# Designing a minibinder against a GatB/YqeY domain protein

The target is a GatB/YqeY domain-containing protein from Candidatus Nomurabacteria.

Target sequence: MLHEQVKNGVKEAMLAKDAGLLKARRNILAAFTNELVAQKRKPIESLSDEEALKVIERMVKKAKKAIEMFKQGGRADLVAEEEAEIKIFESYLSR

Starting minibinder: SAIERIMEVMYEWLVEVAGDEEEAREVADFLREEQEDDIEEVIEYFGDELEELLDAYEAGELSADDFVDQLFVLEYRASQARRARLR

Here is the predicted structure of the unmutated complex.
């Protein structure tokens, strides 16, 4: 299950002390919880794989819009952060 | 401080995740440095919500897992709010 895979991935990133993976996976997990709440479901439930993939797809789309905004503002530092995060998000989509 | 209260919960949670007190301490030290700015953003944008979350945990109304899940939500929301202001 993708939702459980992301939860375990956050723990793995913490134990490995990998800040970039931790941040990206943490953000995915938080978005899953937000989706459950938005559907008026308990935050302890799990999303289906179909629901989880849709959430991640929306996160990628939003991040790409943010990248364009940061490019227009000359914020290459923020662009680089978003691009690194998107690669991690997209790794879940290609499976 | 809110940061110290959060790190106490995180440490207790990490002991169970790692299964090793020494490793949990090393990870907690890493998280303290990595999450300080994120937590300051939560305090800035959602400080009242963070205080309610800490109170509920300390009153025994939340598990450490539930606290961590909800803290991550606040961190994500604060990050989104900060990015919206940078436009």
């Amino acid at each position: 299950m993708l939702h459980e895979q992301v939860k375990n991935g956050v723990k793995e990133a913490m134990l490995a002390k990998d800040a970039g993976l931790l941040k990206a996976r943490r953000n995915i997990l938080a978005a899953f919880t937000n989706e459950l709440v938005a559907q008026k479901r308990k935050p302890i439930e799990s999303l289906s794989d179909e629901e989880a993939l849709k959430v991640i797809e929306r996160m990628v789309k939003k991040a790409k819009k943010a990248i364009e905004m940061f490019k227009q503002g000359g914020r290459a530092d923020l662009v680089a952060e978003e691009e690194a995060e998107i690669k991690i998000f997209e790794s879940y989509l290609s499976r | 401080s809110a940061i110290e209260r959060i790190m106490e919960v995180m440490y207790e949670w990490l002991v169970e995740v790692a299964g090793d007190e020494e490793e949990a301490r090393e990870v907690a030290d890493f998280l303290r440095e990595e999450q300080e700015d994120d937590i300051e953003e939560v305090i800035e944008y959602f400080g009242d919500e963070l205080e309610e979350l800490l109170d509920a945990y300390e009153a025994g109304e939340l598990s450490a897992d539930d606290f961590v899940d909800q803290l991550f939500v606040l961190e994500y929301r604060a990050s989104q709010a900060r990015r919206a202001r940078l436009r």

All structures and outcomes here are computed predictions, not measurements.

## p.Glu34Ala/p.Gln35Glu

What do these neighboring substitutions in the binder's helix 2 do?

Predicted binding is improved. Ala34 gives up Glu34's packing on target Ala19, but Glu35 forms a salt bridge with target Arg26, which Gln35 only grazed. The added charge pairing probably outweighs the loss. This design becomes the template, the best so far, on which the next step builds.

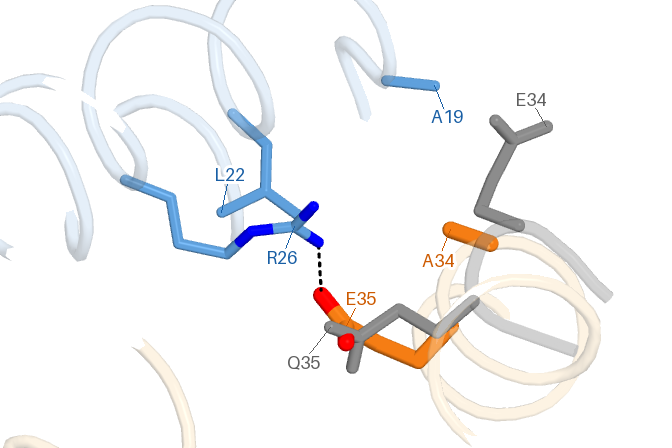
p.Glu34Ala/p.Gln35Glu near target Ala19, Leu22 and Arg26, with old side chains gray, new ones orange and target residues blue. The close-ups each come from a single predicted structure, whose polar contacts are dashed; the description keeps to bonds found in a majority of the models.

## p.Val27Ile/p.Glu35Met

How does helix 2 fare with more hydrophobic side chains?

The pair is predicted to weaken binding and is not kept. Ile27 rests on target Met14 and Leu15 just as valine did. Met35 lies against target Arg26 but cannot pair with its charge, the likelier cause.

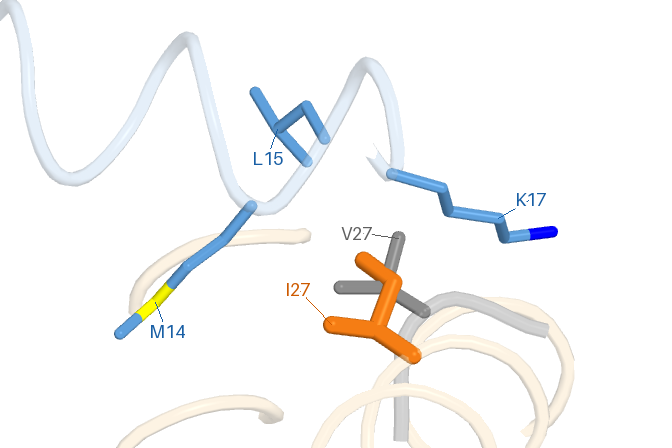
p.Val27Ile beside target Met14, Leu15 and Lys17.

## p.Val17Leu/p.Phe30Ile

What follows from these swaps in helices 1 and 2?

Predicted binding is sharply reduced, so the template stands. Leu17 keeps valine's contacts with target Lys11 and Leu15. Ile30 still meets target Lys17 but loses Ala19, suggesting that a branched chain covers this patch less well than a broad ring.

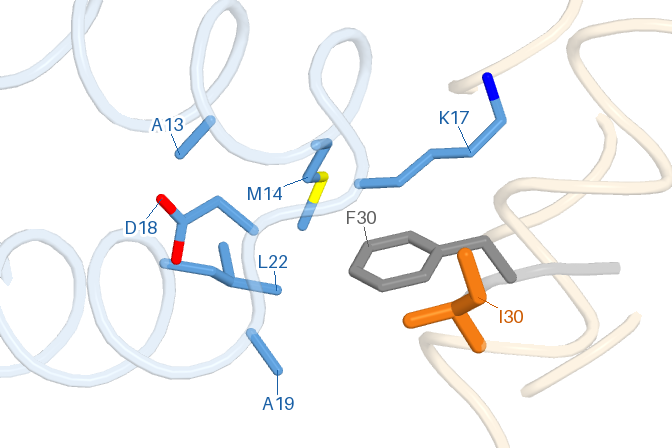
p.Phe30Ile with target Met14, Lys17, Ala19 and Leu22.

## p.Val27Ile/p.Arg83Lys

Do conservative substitutions in helices 2 and 4 matter?

These are expected to enhance affinity, and both enter the template. Ile27 again keeps valine's partners. Lys83 retains arginine's salt bridge to target Glu82, adds one to Glu85 and packs on Phe70. That closer fit plausibly explains the gain, though neither substitution is tested alone.

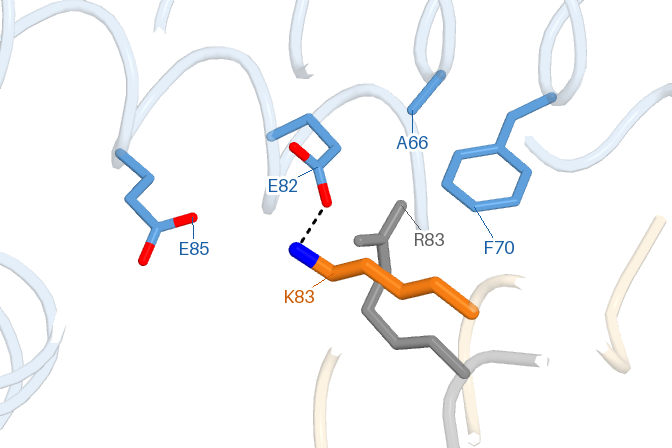
p.Arg83Lys among target Phe70, Glu82 and Glu85.

## p.Glu75Arg/p.Lys83Ala

What happens when helix 4 has one charge reversed and another removed?

The combination is computed to be highly unfavorable and is dropped. Arg75 replaces a salt bridge to target Arg26 with a nearby like charge, and binder Asp38 loses its bridge there too. Ala83 is too short to reach target Phe70, Glu82 or Glu85. Both sites probably contribute.

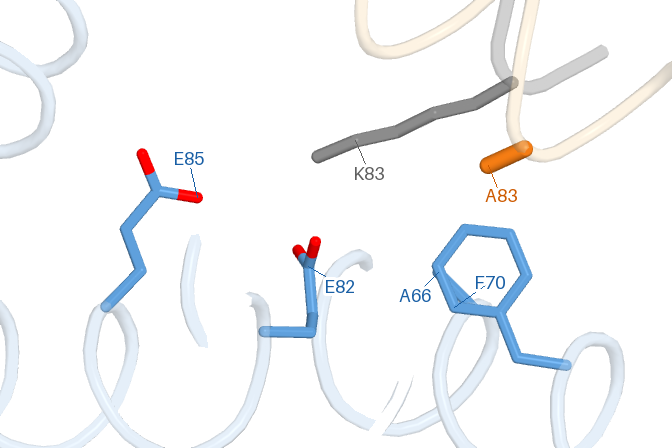
p.Lys83Ala facing target Phe70, Glu82 and Glu85.

## p.Phe30Asp/p.Tyr76Phe

What comes of changing aromatic residues in helices 2 and 4?

Predicted binding falls steeply, and neither substitution is retained. Asp30 gains a salt bridge to target Lys17 but surrenders the ring's packing on Asp18, Ala19 and Leu22. Phe76, lacking tyrosine's hydroxyl, keeps target Asn27 and Ala30 but loses Ala31 and Met59. The new charge pair seems a poor trade for that surface.

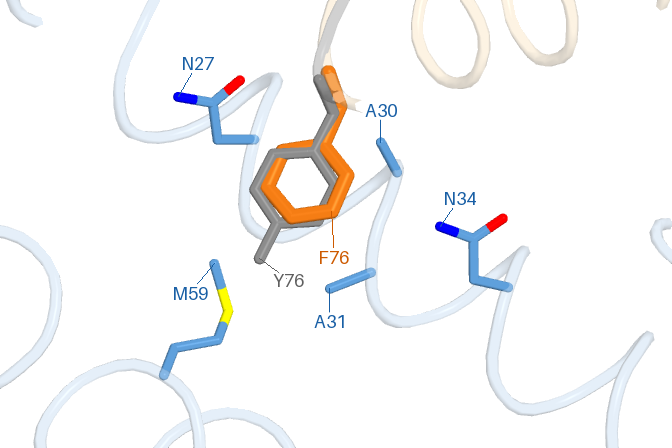
p.Tyr76Phe near target Asn27, Ala30, Ala31 and Met59.

## p.Val17Thr/p.Ile27Phe/p.Tyr76Ile

How do these substitutions across three helices combine?

They are predicted to destabilize the complex severely and are discarded. Thr17 still touches target Lys11. The bulkier Phe27 trades target Met14 for Lys17, while binder Glu26 loses its bridge to that lysine. Ile76 falls short of target Ala31 and Met59. Poorer packing at either 27 or 76 could be responsible.

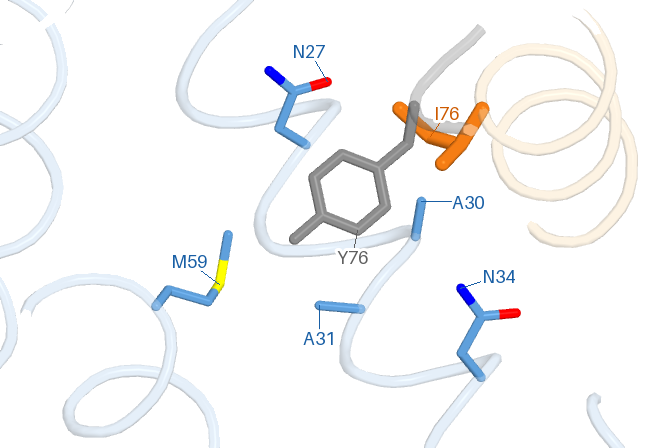
p.Tyr76Ile near target Asn27, Ala30, Ala31 and Met59.

## p.Val73Gln/p.Tyr76Ala

What is the effect of these substitutions one turn apart in helix 4?

They are expected to reduce affinity greatly, leaving the template in place. Polar Gln73 keeps target Thr33 but loses valine's contact with Ala30. Ala76 touches only target Ala30, giving up Asn27, Ala31 and Met59. This stretch of target helix appears to need fuller nonpolar cover.

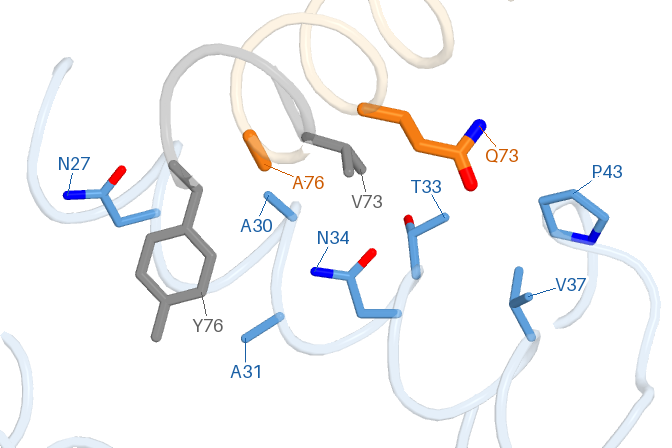
p.Val73Gln/p.Tyr76Ala along target Asn27, Ala30, Ala31 and Thr33.

## p.Ala34Gly/p.Tyr76Ile

How does isoleucine at 76 fare alongside a glycine in helix 2?

Predicted binding is much weaker, and the design is set aside. The binder shifts on the target: Ile76 meets Leu29, Ala30 and Thr33, leaving tyrosine's partners Asn27, Ala31 and Met59. Gly34 loses alanine's faint touch on target Ala19 and may loosen its helix. The missing tyrosine is a recurring suspect, though never changed alone.

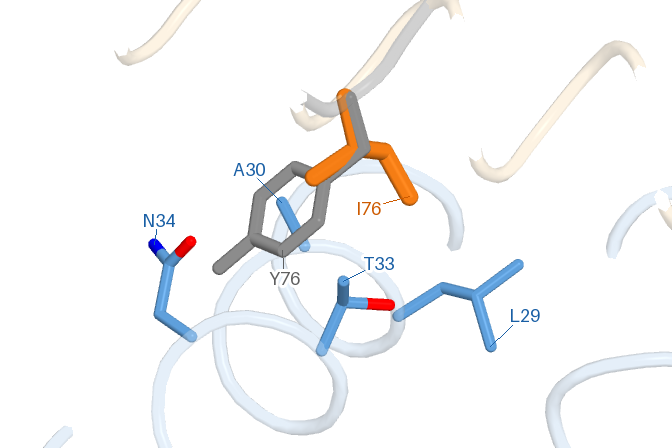
p.Ala34Gly/p.Tyr76Ile is shown at position 76 with target Leu29, Ala30 and Thr33, the old binder laid onto the new pose.

## p.Glu26Trp/p.Leu31Phe/p.Glu35Asp

What do two new rings and a shorter acid do in helix 2?

The set is computed to be unfavorable and is not adopted. Trp26 only brushes target Lys17, where glutamate made a salt bridge. Phe31 preserves the packing on target Met14, and Asp35 the bridge to Arg26. Elsewhere, binder Phe30 loses target Leu22 and binder Lys83 loses target Glu85, so the cause is hard to place.

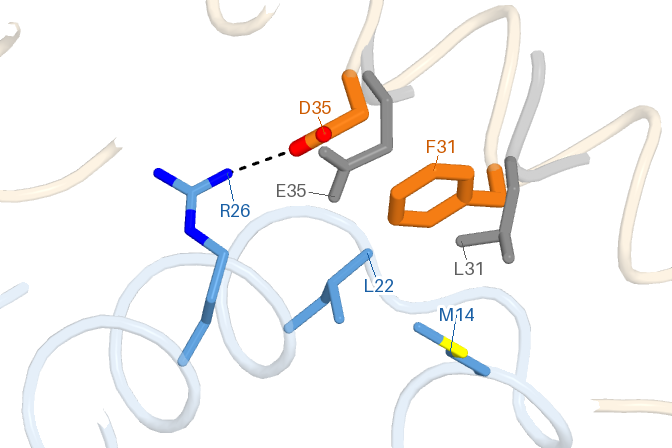
p.Leu31Phe/p.Glu35Asp with target Met14, Leu22 and Arg26.

## p.Glu23Arg/p.Glu26Ser

What if two glutamates early in helix 2 are replaced?

Predicted binding is essentially unchanged, and the template stays. Position 23 only skims target Leu15 with either side chain. Ser26 hydrogen-bonds to target Lys17 in place of the salt bridge, suggesting that a neutral polar partner suffices.

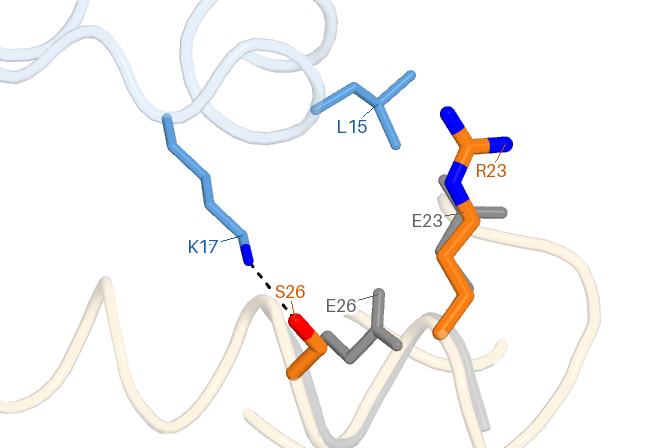
p.Glu23Arg/p.Glu26Ser beside target Leu15 and Lys17.

## p.Arg77Asn/p.Arg87Gln

How do amides compare with arginines in helix 4 and at the C-terminus?

The exchange is predicted to strengthen binding and becomes the template. Neither arginine held a steady target contact. Asn77 now hydrogen-bonds to target Asn34, and Gln87 lightly touches Ala66 and Met69. The hydrogen bond may help, as may shedding positive charge near a lysine-rich surface.

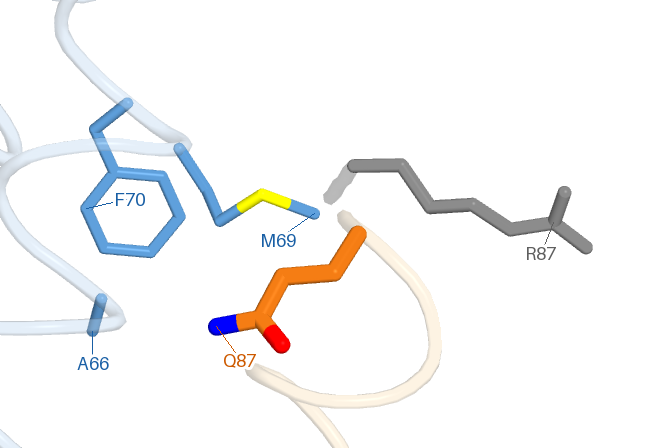
p.Arg87Gln near target Ala66, Met69 and Phe70.

## p.Phe30His/p.Gln87Arg

What about a polar ring at 30, with arginine back at the terminus?

Predicted binding is reduced, so neither carries forward. His30 packs on target Lys17 and hydrogen-bonds to its backbone, but loses phenylalanine's contacts with Asp18, Ala19 and Leu22. Arg87 only grazes target Met69, and binder Glu35 loses its bridge to target Arg26. Thinner packing at 30 is again a plausible cause.

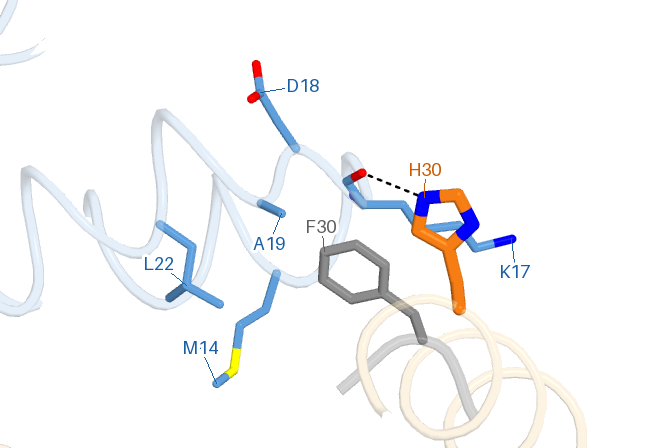
p.Phe30His with target Lys17, Asp18, Ala19 and Leu22.

## p.Val17Trp/p.Phe30Glu

What results from adding a ring at 17 while removing the one at 30?

This is expected to reduce affinity, and the template is retained. Trp17 adds target Met14 to valine's contact with Lys11, but may crowd its neighbors: binder Trp13 loses target Lys11, and binder Ile27 loses target Met14. Glu30 keeps only target Lys17 among the ring's partners.

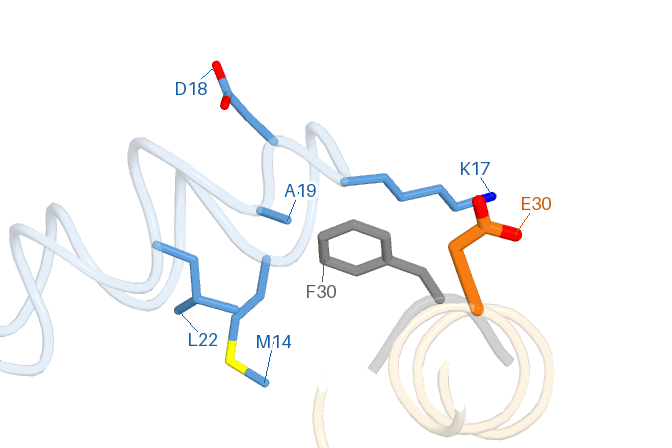
p.Phe30Glu with target Lys17, Asp18, Ala19 and Leu22.

## p.Glu23Thr/p.Glu26Asp

Do shorter side chains at these helix 2 positions make a difference?

Predicted binding stays about level, and the pair is not taken up. Thr23 loses a marginal touch on target Leu15, while Asp26 maintains the salt bridge to target Lys17. Either length of acid apparently serves.

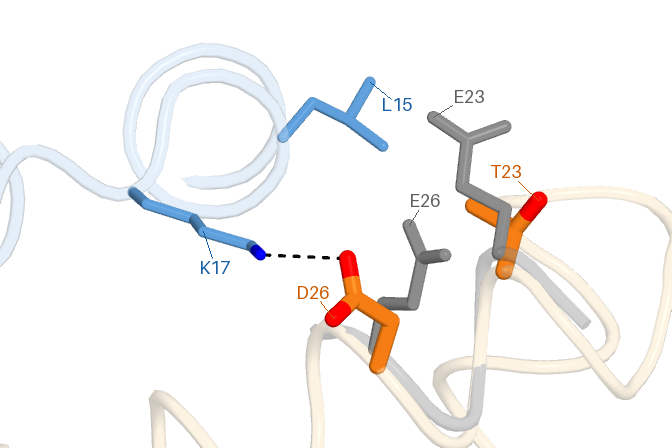
p.Glu23Thr/p.Glu26Asp beside target Leu15 and Lys17.

## p.Asp65Glu/p.Asp69Glu/p.Glu75Met

What happens when helix 4 has two acids lengthened and another made nonpolar?

The substitutions are predicted to stabilize the complex and are kept. Neither aspartate had a steady target contact, whereas Glu69 forms a salt bridge with target Lys7 and Glu65 just reaches Lys7 and Lys11. Met75 gives up its bridge to target Arg26 but still packs there, while binder Glu35 and Asp38 pair with the charge. The longer reach may drive the gain, though no substitution is isolated.

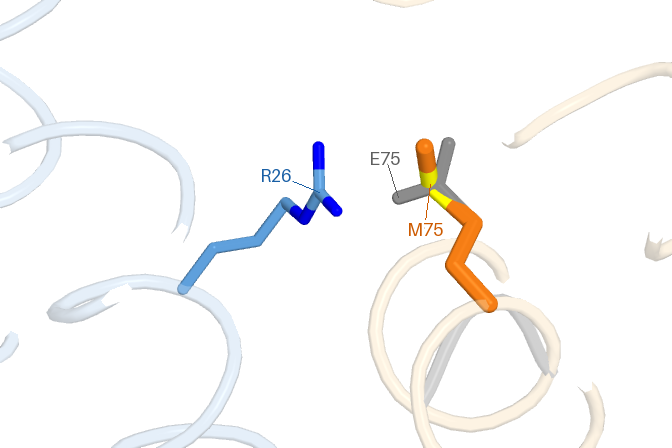
p.Glu75Met against target Arg26.

## What the target wants

The last template is the best design overall, with predicted binding far better than the start and a confidently modelled interface.

Final minibinder: SAIERIMEVMYEWLVEVAGDEEEAREIADFLREAEEDDIEEVIEYFGDELEELLDAYEAGELSAEDFVEQLFVLMYNASQARKARLQ

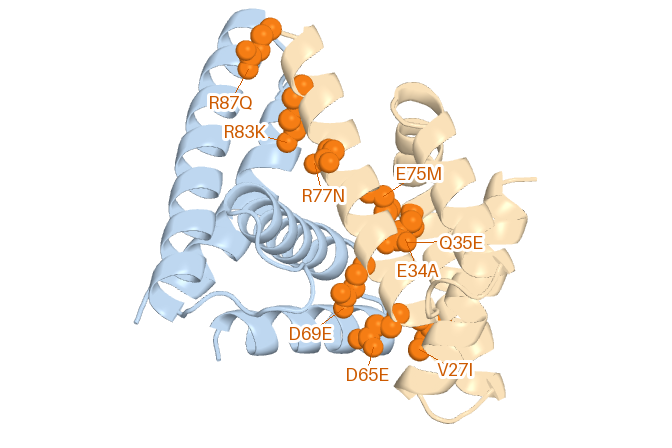
The final complex, with the target pale blue, the binder pale orange and side chains that differ from the start as orange spheres.

The predictions favor hydrophobic cover around target Met14, supplied by binder Trp13, Ile27, Leu31 and Phe72, with Val17 on target Lys11. They favor binder Phe30 over target Lys17 and Ala19, and binder Val73 and Tyr76 around target Ala30. Every design replacing Phe30 or Tyr76 fares worse, although always with other substitutions present.

Around this core, the predictions favor acids at binder 35 and 38 for target Arg26, and glutamate at 69 for target Lys7. Binder Asn77 and Gln80 offer hydrogen bonds to target Asn34 and Lys62. Binder Lys83 pairs with target Glu82, while binder Leu86 and Gln87 rest on target Phe70 and Met69. Position 23 appears tolerant, 26 accepts an acid or serine, and 75 accepts glutamate or methionine.

The predictions argue against positive charge beside target Arg26, bulky rings at binder 17 or 27, and trading broad aromatic packing for a lone polar contact.